# A minibinder along a strand of a GIY-YIG domain-containing protein

The surface this binder covers is a largely hydrophobic β-strand near the N-terminus of its target, a GIY-YIG domain-containing protein. A neighbouring strand and a few charged residues form the rim of the patch.

Target sequence: MHCSFEIIFMYTLYILRCKDNSLYTGIAKDLEKRLEMHRAGTGSKYVRAKSPFAVVYTETCKDRSSASKRESAVKKLSKIEKETLIK

Starting binder, 92 residues: SAFQRYLYRQIRRVTVDPSGRRVTIELVVDGRTYIVDLTLDRRGRIVKPVVAVLPLEGVSEEEARRSARRIGDALAALYQRQAARIRRLAQQ

Co-folded model of the target and the binder:
Amino acid sequence: MHCSFEIIFMYTLYILRCKDNSLYTGIAKDLEKRLEMHRAGTGSKYVRAKSPFAVVYTETCKDRSSASKRESAVKKLSKIEKETLIK
Amino acid sequence: SAFQRYLYRQIRRVTVDPSGRRVTIELVVDGRTYIVDLTLDRRGRIVKPVVAVLPLEGVSEEEARRSARRIGDALAALYQRQAARIRRLAQQ
């Protein structure tokens, strides 16, 4: 075969509901590893300060660029709009 | 080959874009989802094969890349032999 395969990892966009009922939006190549970091308090300062949390939404994105664009769009949503997305 | 027949049975979905030159094959191997995205020239030859791997569970990135390459190579070979059969899956 003349072409080599291009191997990429998809990203997951996720939303966490924190203990104060706030919502945290993030993206991850390996969601379980990222959640372990959040649980251990090494993920983000926001999530650490508001633990424990639950994963309330996930969405698969085809690559990092698409995930970043989606993350930005979701972060701009109001809480009501995010709650509608979560259902 | 036996591996190619096994992979065929693992296909969960096939989509073909409106041009007919982009074929996306979703399959699950050992509990892991792979997306094989084939771009074809006018003669039906694969010019840009891409393999995507959904979440890294219980394996290293290196191991996941190795598996994805093996699966991508086998699925591309299968497609070259049985393109019509695979494309018909998009109609189901």

All structures and binding outcomes here come from prediction, and none is measured.

In the starting model, binder strand 4 pairs with the target strand: its P49, V51 and V53 form backbone hydrogen bonds along target E6, I8 and M10. On one face of this shared sheet, binder helix 2 covers target F5, I7 and F9. On the other, binder V50, A52 and L54 lie over the row of target E6, I8 and M10. Each step mutates the running best, initially this design, and is judged against it.

## Step 1: I35T

I35T is predicted to be neutral and is not kept. The isoleucine, on binder strand 3, rests against target M10, while the smaller, polar threonine finds no lasting contact. Binder A52 also loses touch with that methionine, so some of the packing around it appears dispensable.

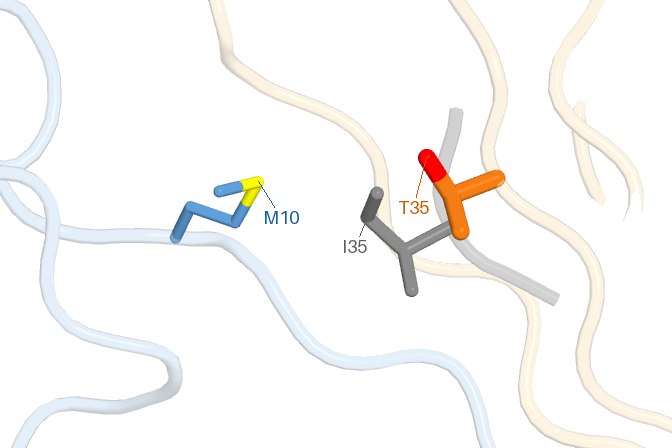
I35T beside target M10, with the old side chain in gray, the new one in orange and the target in blue. These views use one predicted model apiece and draw its polar contacts as dashes; some don't hold up in repeat predictions, and the text doesn't count them.

## Step 2: A52R/A68T

With A52R/A68T, predicted affinity is about the same, and the starting design stays. On strand 4, arginine keeps the alanine's contacts with target I8 and M10 and reaches on to target K62. On helix 2, threonine meets target I7 as alanine did. Both larger side chains fit, with no evident joint benefit.

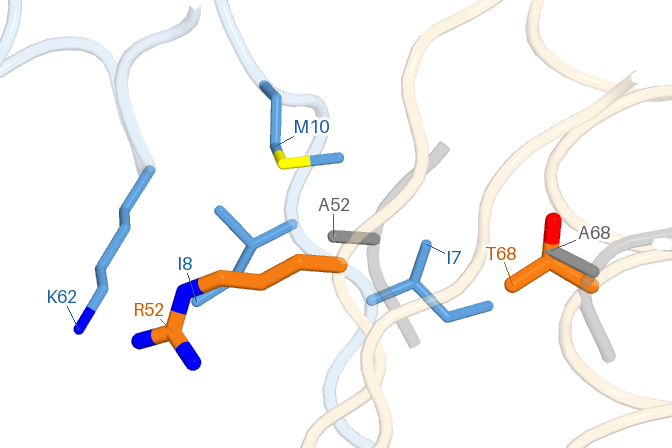
A52R and A68T with target I7, I8, M10 and K62.

## Step 3: K48Y/R69Q

K48Y/R69Q is predicted to be harmless, but earns no place in the design. The strand 4 lysine has no stable partner, whereas tyrosine lies against target S4. On helix 2, glutamine touches target F5 where arginine touched target I7. Some packing elsewhere along strand 4 disappears, so gains and losses may cancel.

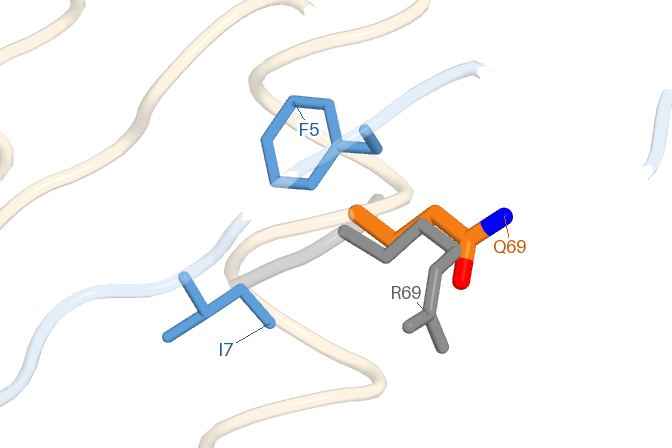
R69Q with target F5 and I7.

## Step 4: V47K/L54I

The predicted effect of V47K/L54I is neutral, and neither mutation is retained. Binder position 47 makes no consistent contact as valine or lysine. The binder shifts, however: its L54 sat against target M10 and T60, while I54 meets target I7 and F9 and hydrogen-bonds to the backbone of I8 and M10. The strands apparently have another, comparable way to pair.

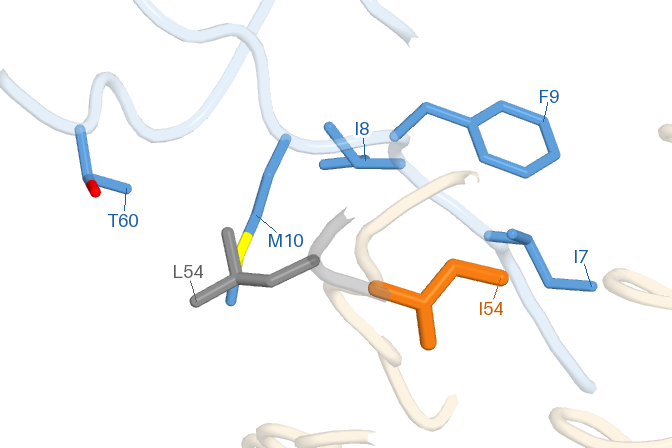
L54I with target I7, I8, F9, M10 and T60.

## Step 5: V51W/D73F

Predicted affinity decreases with V51W/D73F, so the pair is dropped. Binder V51, in the middle of the paired strand, and D73, on helix 2, both contact target F5 beforehand. The mutant cannot be placed reliably on the target. Two large rings might crowd this spot, but the step cannot assign blame to either.

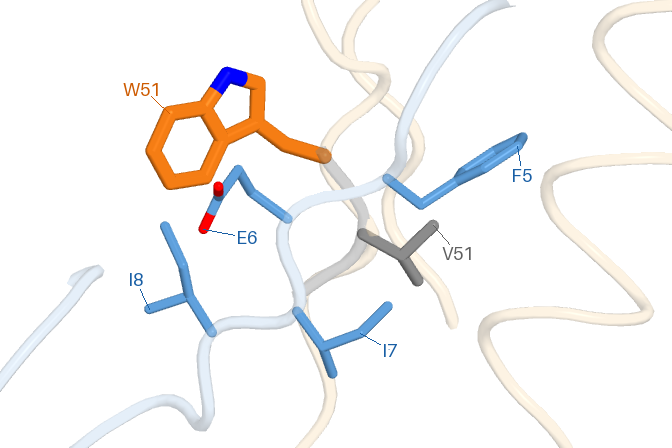
V51W with target F5, E6, I7 and I8.

## Step 6: P49V/A76I

Predicted affinity increases with P49V/A76I, which becomes the running best. Proline has no amide hydrogen to donate, and at binder position 49 its backbone bonds only to target E6. Valine bonds to both target S4 and E6, and binder V47 now pairs with target S4 too. The valine loses the proline's contact with target C3 but stays against target F5.

On helix 2, isoleucine offers that same ring more hydrophobic surface than alanine. Longer strand pairing and fuller packing are both plausible causes, and their shares cannot be separated.

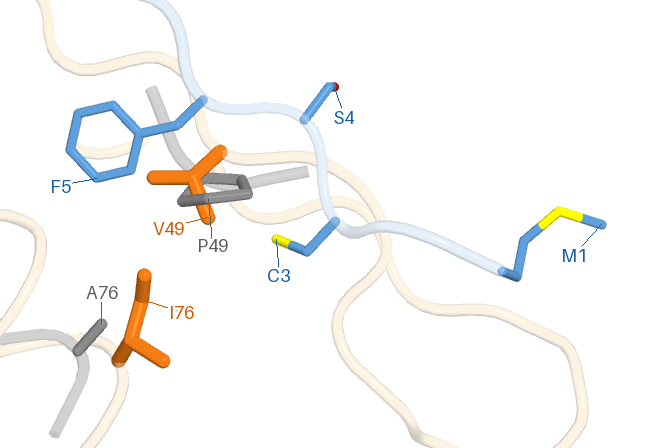
P49V and A76I with target M1, C3, S4 and F5.

## Step 7: V50L/E61N

V50L/E61N leaves predicted affinity essentially unchanged and is set aside. Leucine on strand 4 touches target E6 as well as the valine's partner, target I8. Asparagine on helix 2 stays against target F9 but, being uncharged, gives up the salt bridge to target K29. Either that bridge is worth little or the new contacts offset it.

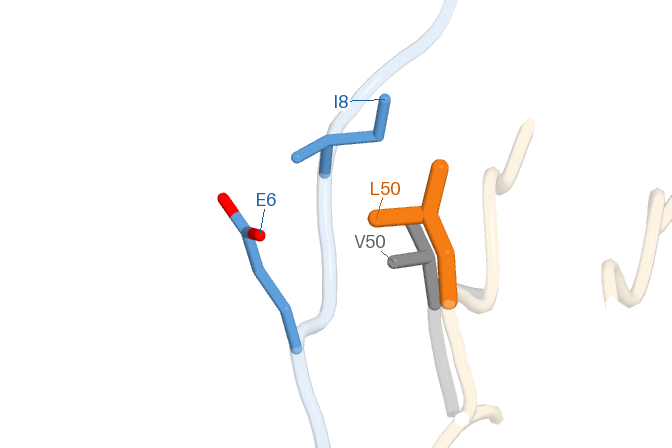
V50L with target E6 and I8.

## Step 8: D73W

D73W is predicted to be neutral, so the aspartate stays. In the running best this helix 2 residue only grazes target F5, and tryptophan makes fuller contact. There is evidently room for a large ring, though covering the phenylalanine from here seems to add little.

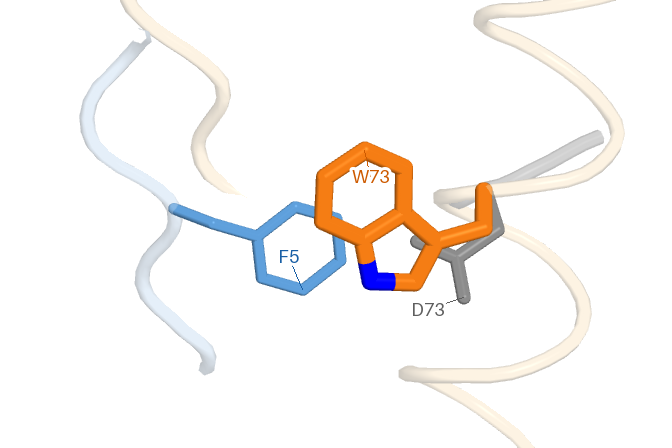
D73W beside target F5.

## Step 9: V51W

On its own, V51W is predicted to be deleterious and is rejected. The valine sits against target F5 while its backbone bonds to target E6 and I8. With tryptophan, there is again no trustworthy model of the complex. The indole is probably too bulky to let the strands close up, which could also account for step 5.

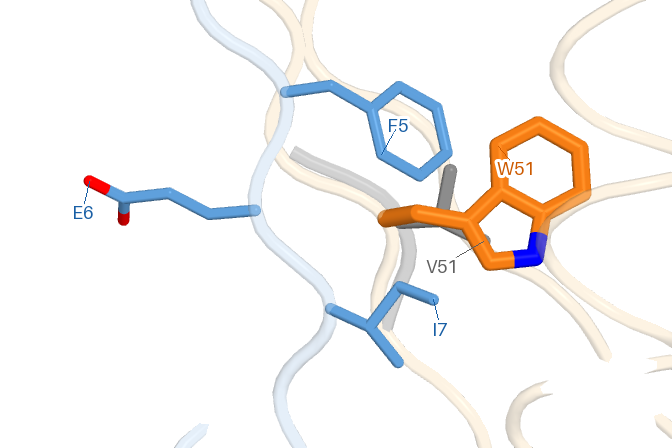
V51W with target F5, E6 and I7.

## Step 10: V51L/R65K

Predicted affinity holds level with V51L/R65K, and the running best stands. Leucine preserves the valine's packing with target F5 and its backbone bonds to target E6 and I8. On helix 2, lysine lies against target F9 as arginine did. Both mutations conserve the local chemistry, which may explain the tolerance.

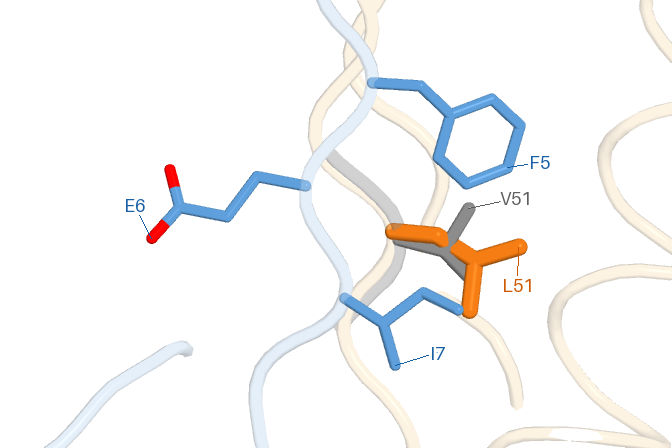
V51L with target F5, E6 and I7.

## Step 11: K48R/V50I

K48R/V50I has no appreciable predicted effect and is not carried forward. Arginine, like lysine, merely brushes target C3 and S4. Isoleucine, like valine, is a β-branched residue suited to a strand and rests on target I8. The target sees much the same surface on binder strand 4.

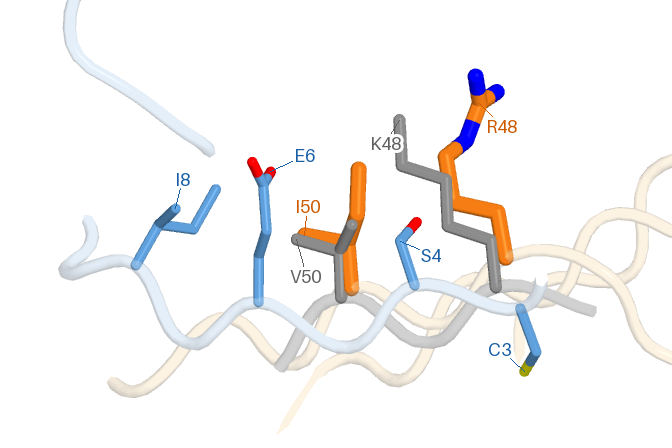
K48R and V50I with target C3, S4, E6 and I8.

## Step 12: V53F

V53F is predicted to be harmless without being helpful, so valine remains. Phenylalanine keeps this strand 4 position's backbone bonds and extends its packing from target F9 to I7 and I8. Meanwhile binder A64 leaves target F9, and binder E61 loses its salt bridge to target K29. The ring seems to trade some contacts for others.

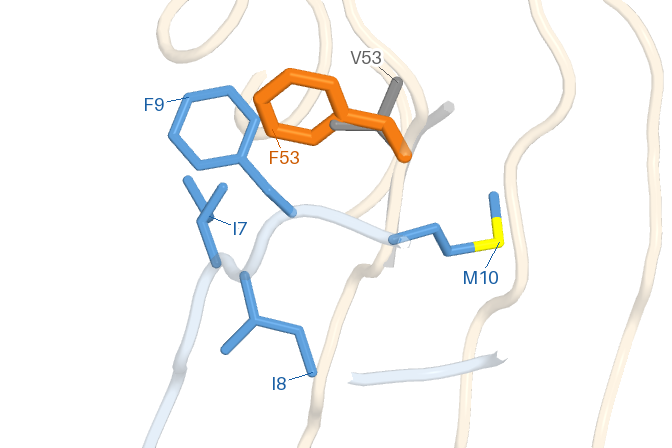
V53F with target I7, I8, F9 and M10.

## Step 13: A52L/A68Y

The predicted effect of A52L/A68Y is negative, and the pair is discarded. Binder A52 faces target I8 and M10, and binder A68 faces target I7, but the mutant yields no dependable arrangement to compare. Since arginine and threonine fit these positions in step 2, I suspect the tyrosine crowds the space beneath helix 2. The branched leucine cannot be excluded, though.

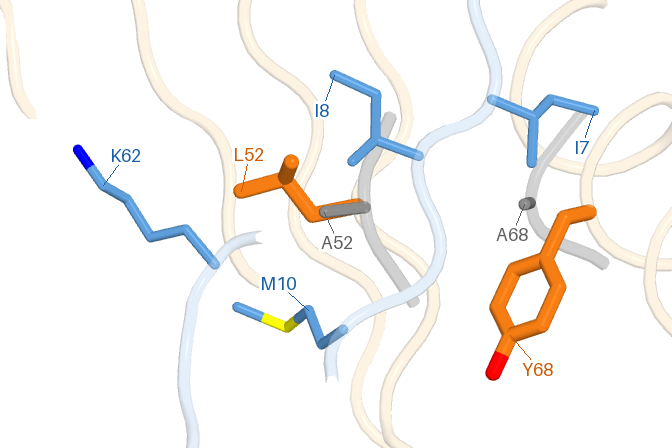
A52L and A68Y with target I7, I8, M10 and K62.

## Step 14: L54I/D73E

With L54I/D73E, predicted affinity is much as before, and neither is adopted. Isoleucine at the end of strand 4 keeps the contact with target M10 and adds target T60, while binder T33 loses the methionine. Glutamate on helix 2 skims target F5 just as aspartate does. This looks like a minor rearrangement at the rim.

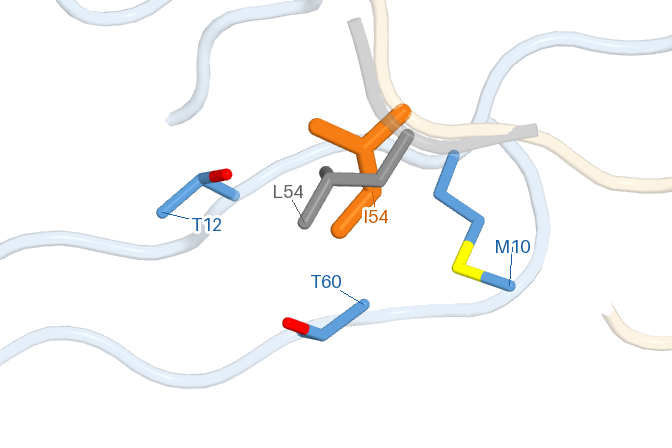
L54I with target M10, T12 and T60.

## Step 15: V51L

V51L alone is predicted to be neutral, leaving valine in place. Packing with target F5 and pairing with target E6 and I8 survive, and a new hydrogen bond from binder R65 to the backbone of target I7 brings no evident gain. Binder position 51 thus seems to allow a modest increase in size, well short of tryptophan.

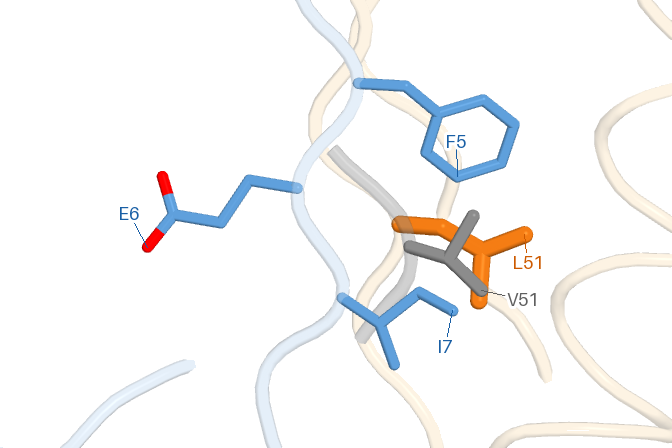
V51L beside target F5, E6 and I7.

## Step 16: T33P

T33P is predicted to be beneficial and joins the running best. Threonine, on strand 3, lies against target M10, whereas proline hardly reaches it, so the contacts do not explain the gain. Proline might steady a useful backbone shape in the binder, but that is conjecture.

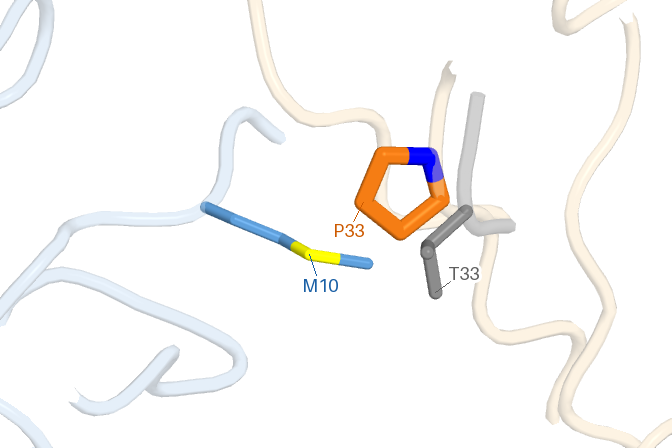
T33P beside target M10.

## Step 17: D73E

D73E makes little difference to predicted affinity and is left out. The longer acid still makes only glancing contact with target F5, although binder R69 now touches target I7. Together with step 8, this suggests that binder position 73 is peripheral.

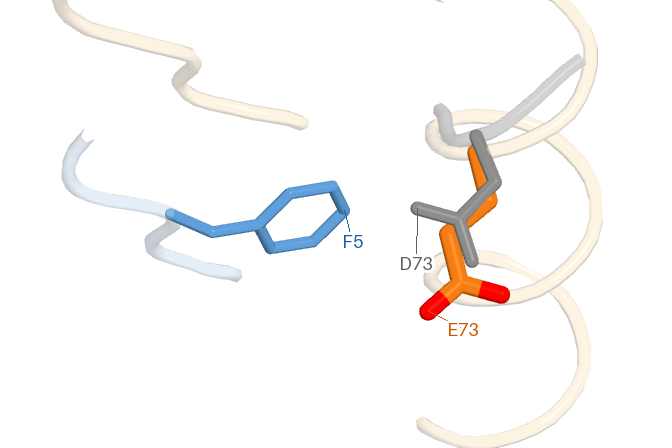
D73E beside target F5.

## Step 18: P55L/R65K

Predicted affinity is much higher with P55L/R65K, and both are kept. In the loop after strand 4, proline contacts target F9 and K29, while leucine contacts target F9 and D30. Lysine on helix 2 retains the arginine's packing with target I7 and F9.

Leucine may fit the aromatic ring better or free the loop to settle. The neutral step 10, which includes R65K, points toward the leucine, but neither mutation is tested alone. The modest change in contacts does not fully explain so large a gain.

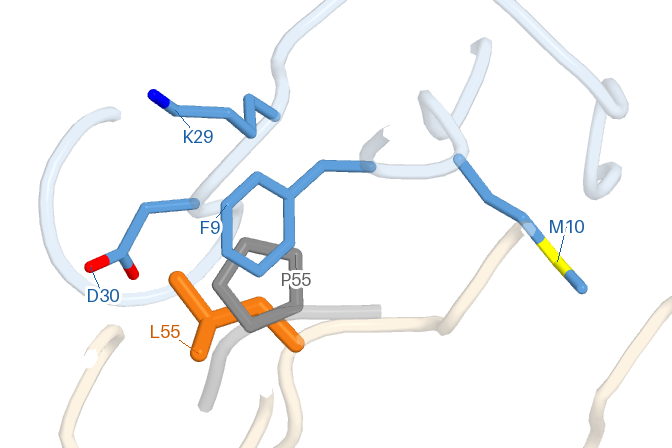
P55L with target F9, M10, K29 and D30.

## The overall best: T33P/P49V/P55L/R65K/A76I

Final binder sequence: SAFQRYLYRQIRRVTVDPSGRRVTIELVVDGRPYIVDLTLDRRGRIVKVVVAVLLLEGVSEEEAKRSARRIGDALIALYQRQAARIRRLAQQ

This design combines steps 6, 16 and 18. Its predicted affinity is far higher than that of the start, and its interface is modelled with confidence.

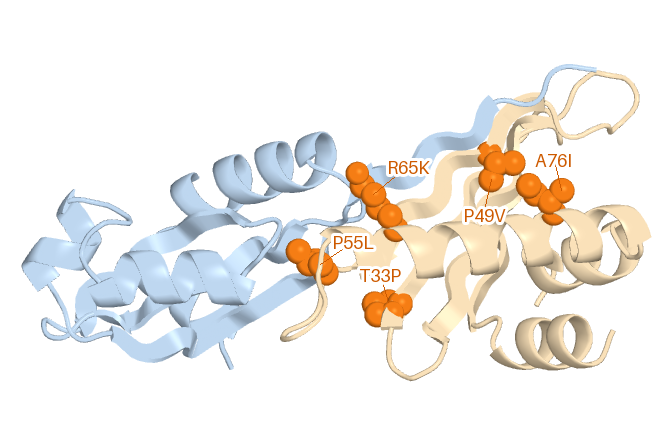
The whole final complex, with the target in pale blue, the binder in pale orange and side chains that differ from the start as orange spheres.

## What this target wants from a binder

The predictions favor an extended partner strand, with binder V47, V49, V51 and V53 hydrogen-bonding along the target backbone from S4 to M10. Binder position 49 appears to suit a strand-forming residue with a free amide hydrogen, and position 51 a moderate aliphatic side chain such as valine or leucine.

They also favor hydrophobic cover for the target's side chains. Binder V49, V51 and I76 surround target F5. A small residue at binder position 68 sits over target I7, and binder L55 and the aliphatic stem of K65 meet target F9. The face over target I8 and M10 is more permissive, accepting valine, leucine or isoleucine at binder position 50. Nearby, proline is preferred at binder position 33, for unclear reasons.

The things to avoid are tryptophan at binder position 51 and the A52L/A68Y combination, both probably too bulky for the centre of the interface. Extra contacts at the edge, from binder positions 48 or 73, come with no predicted gain in the variants tried.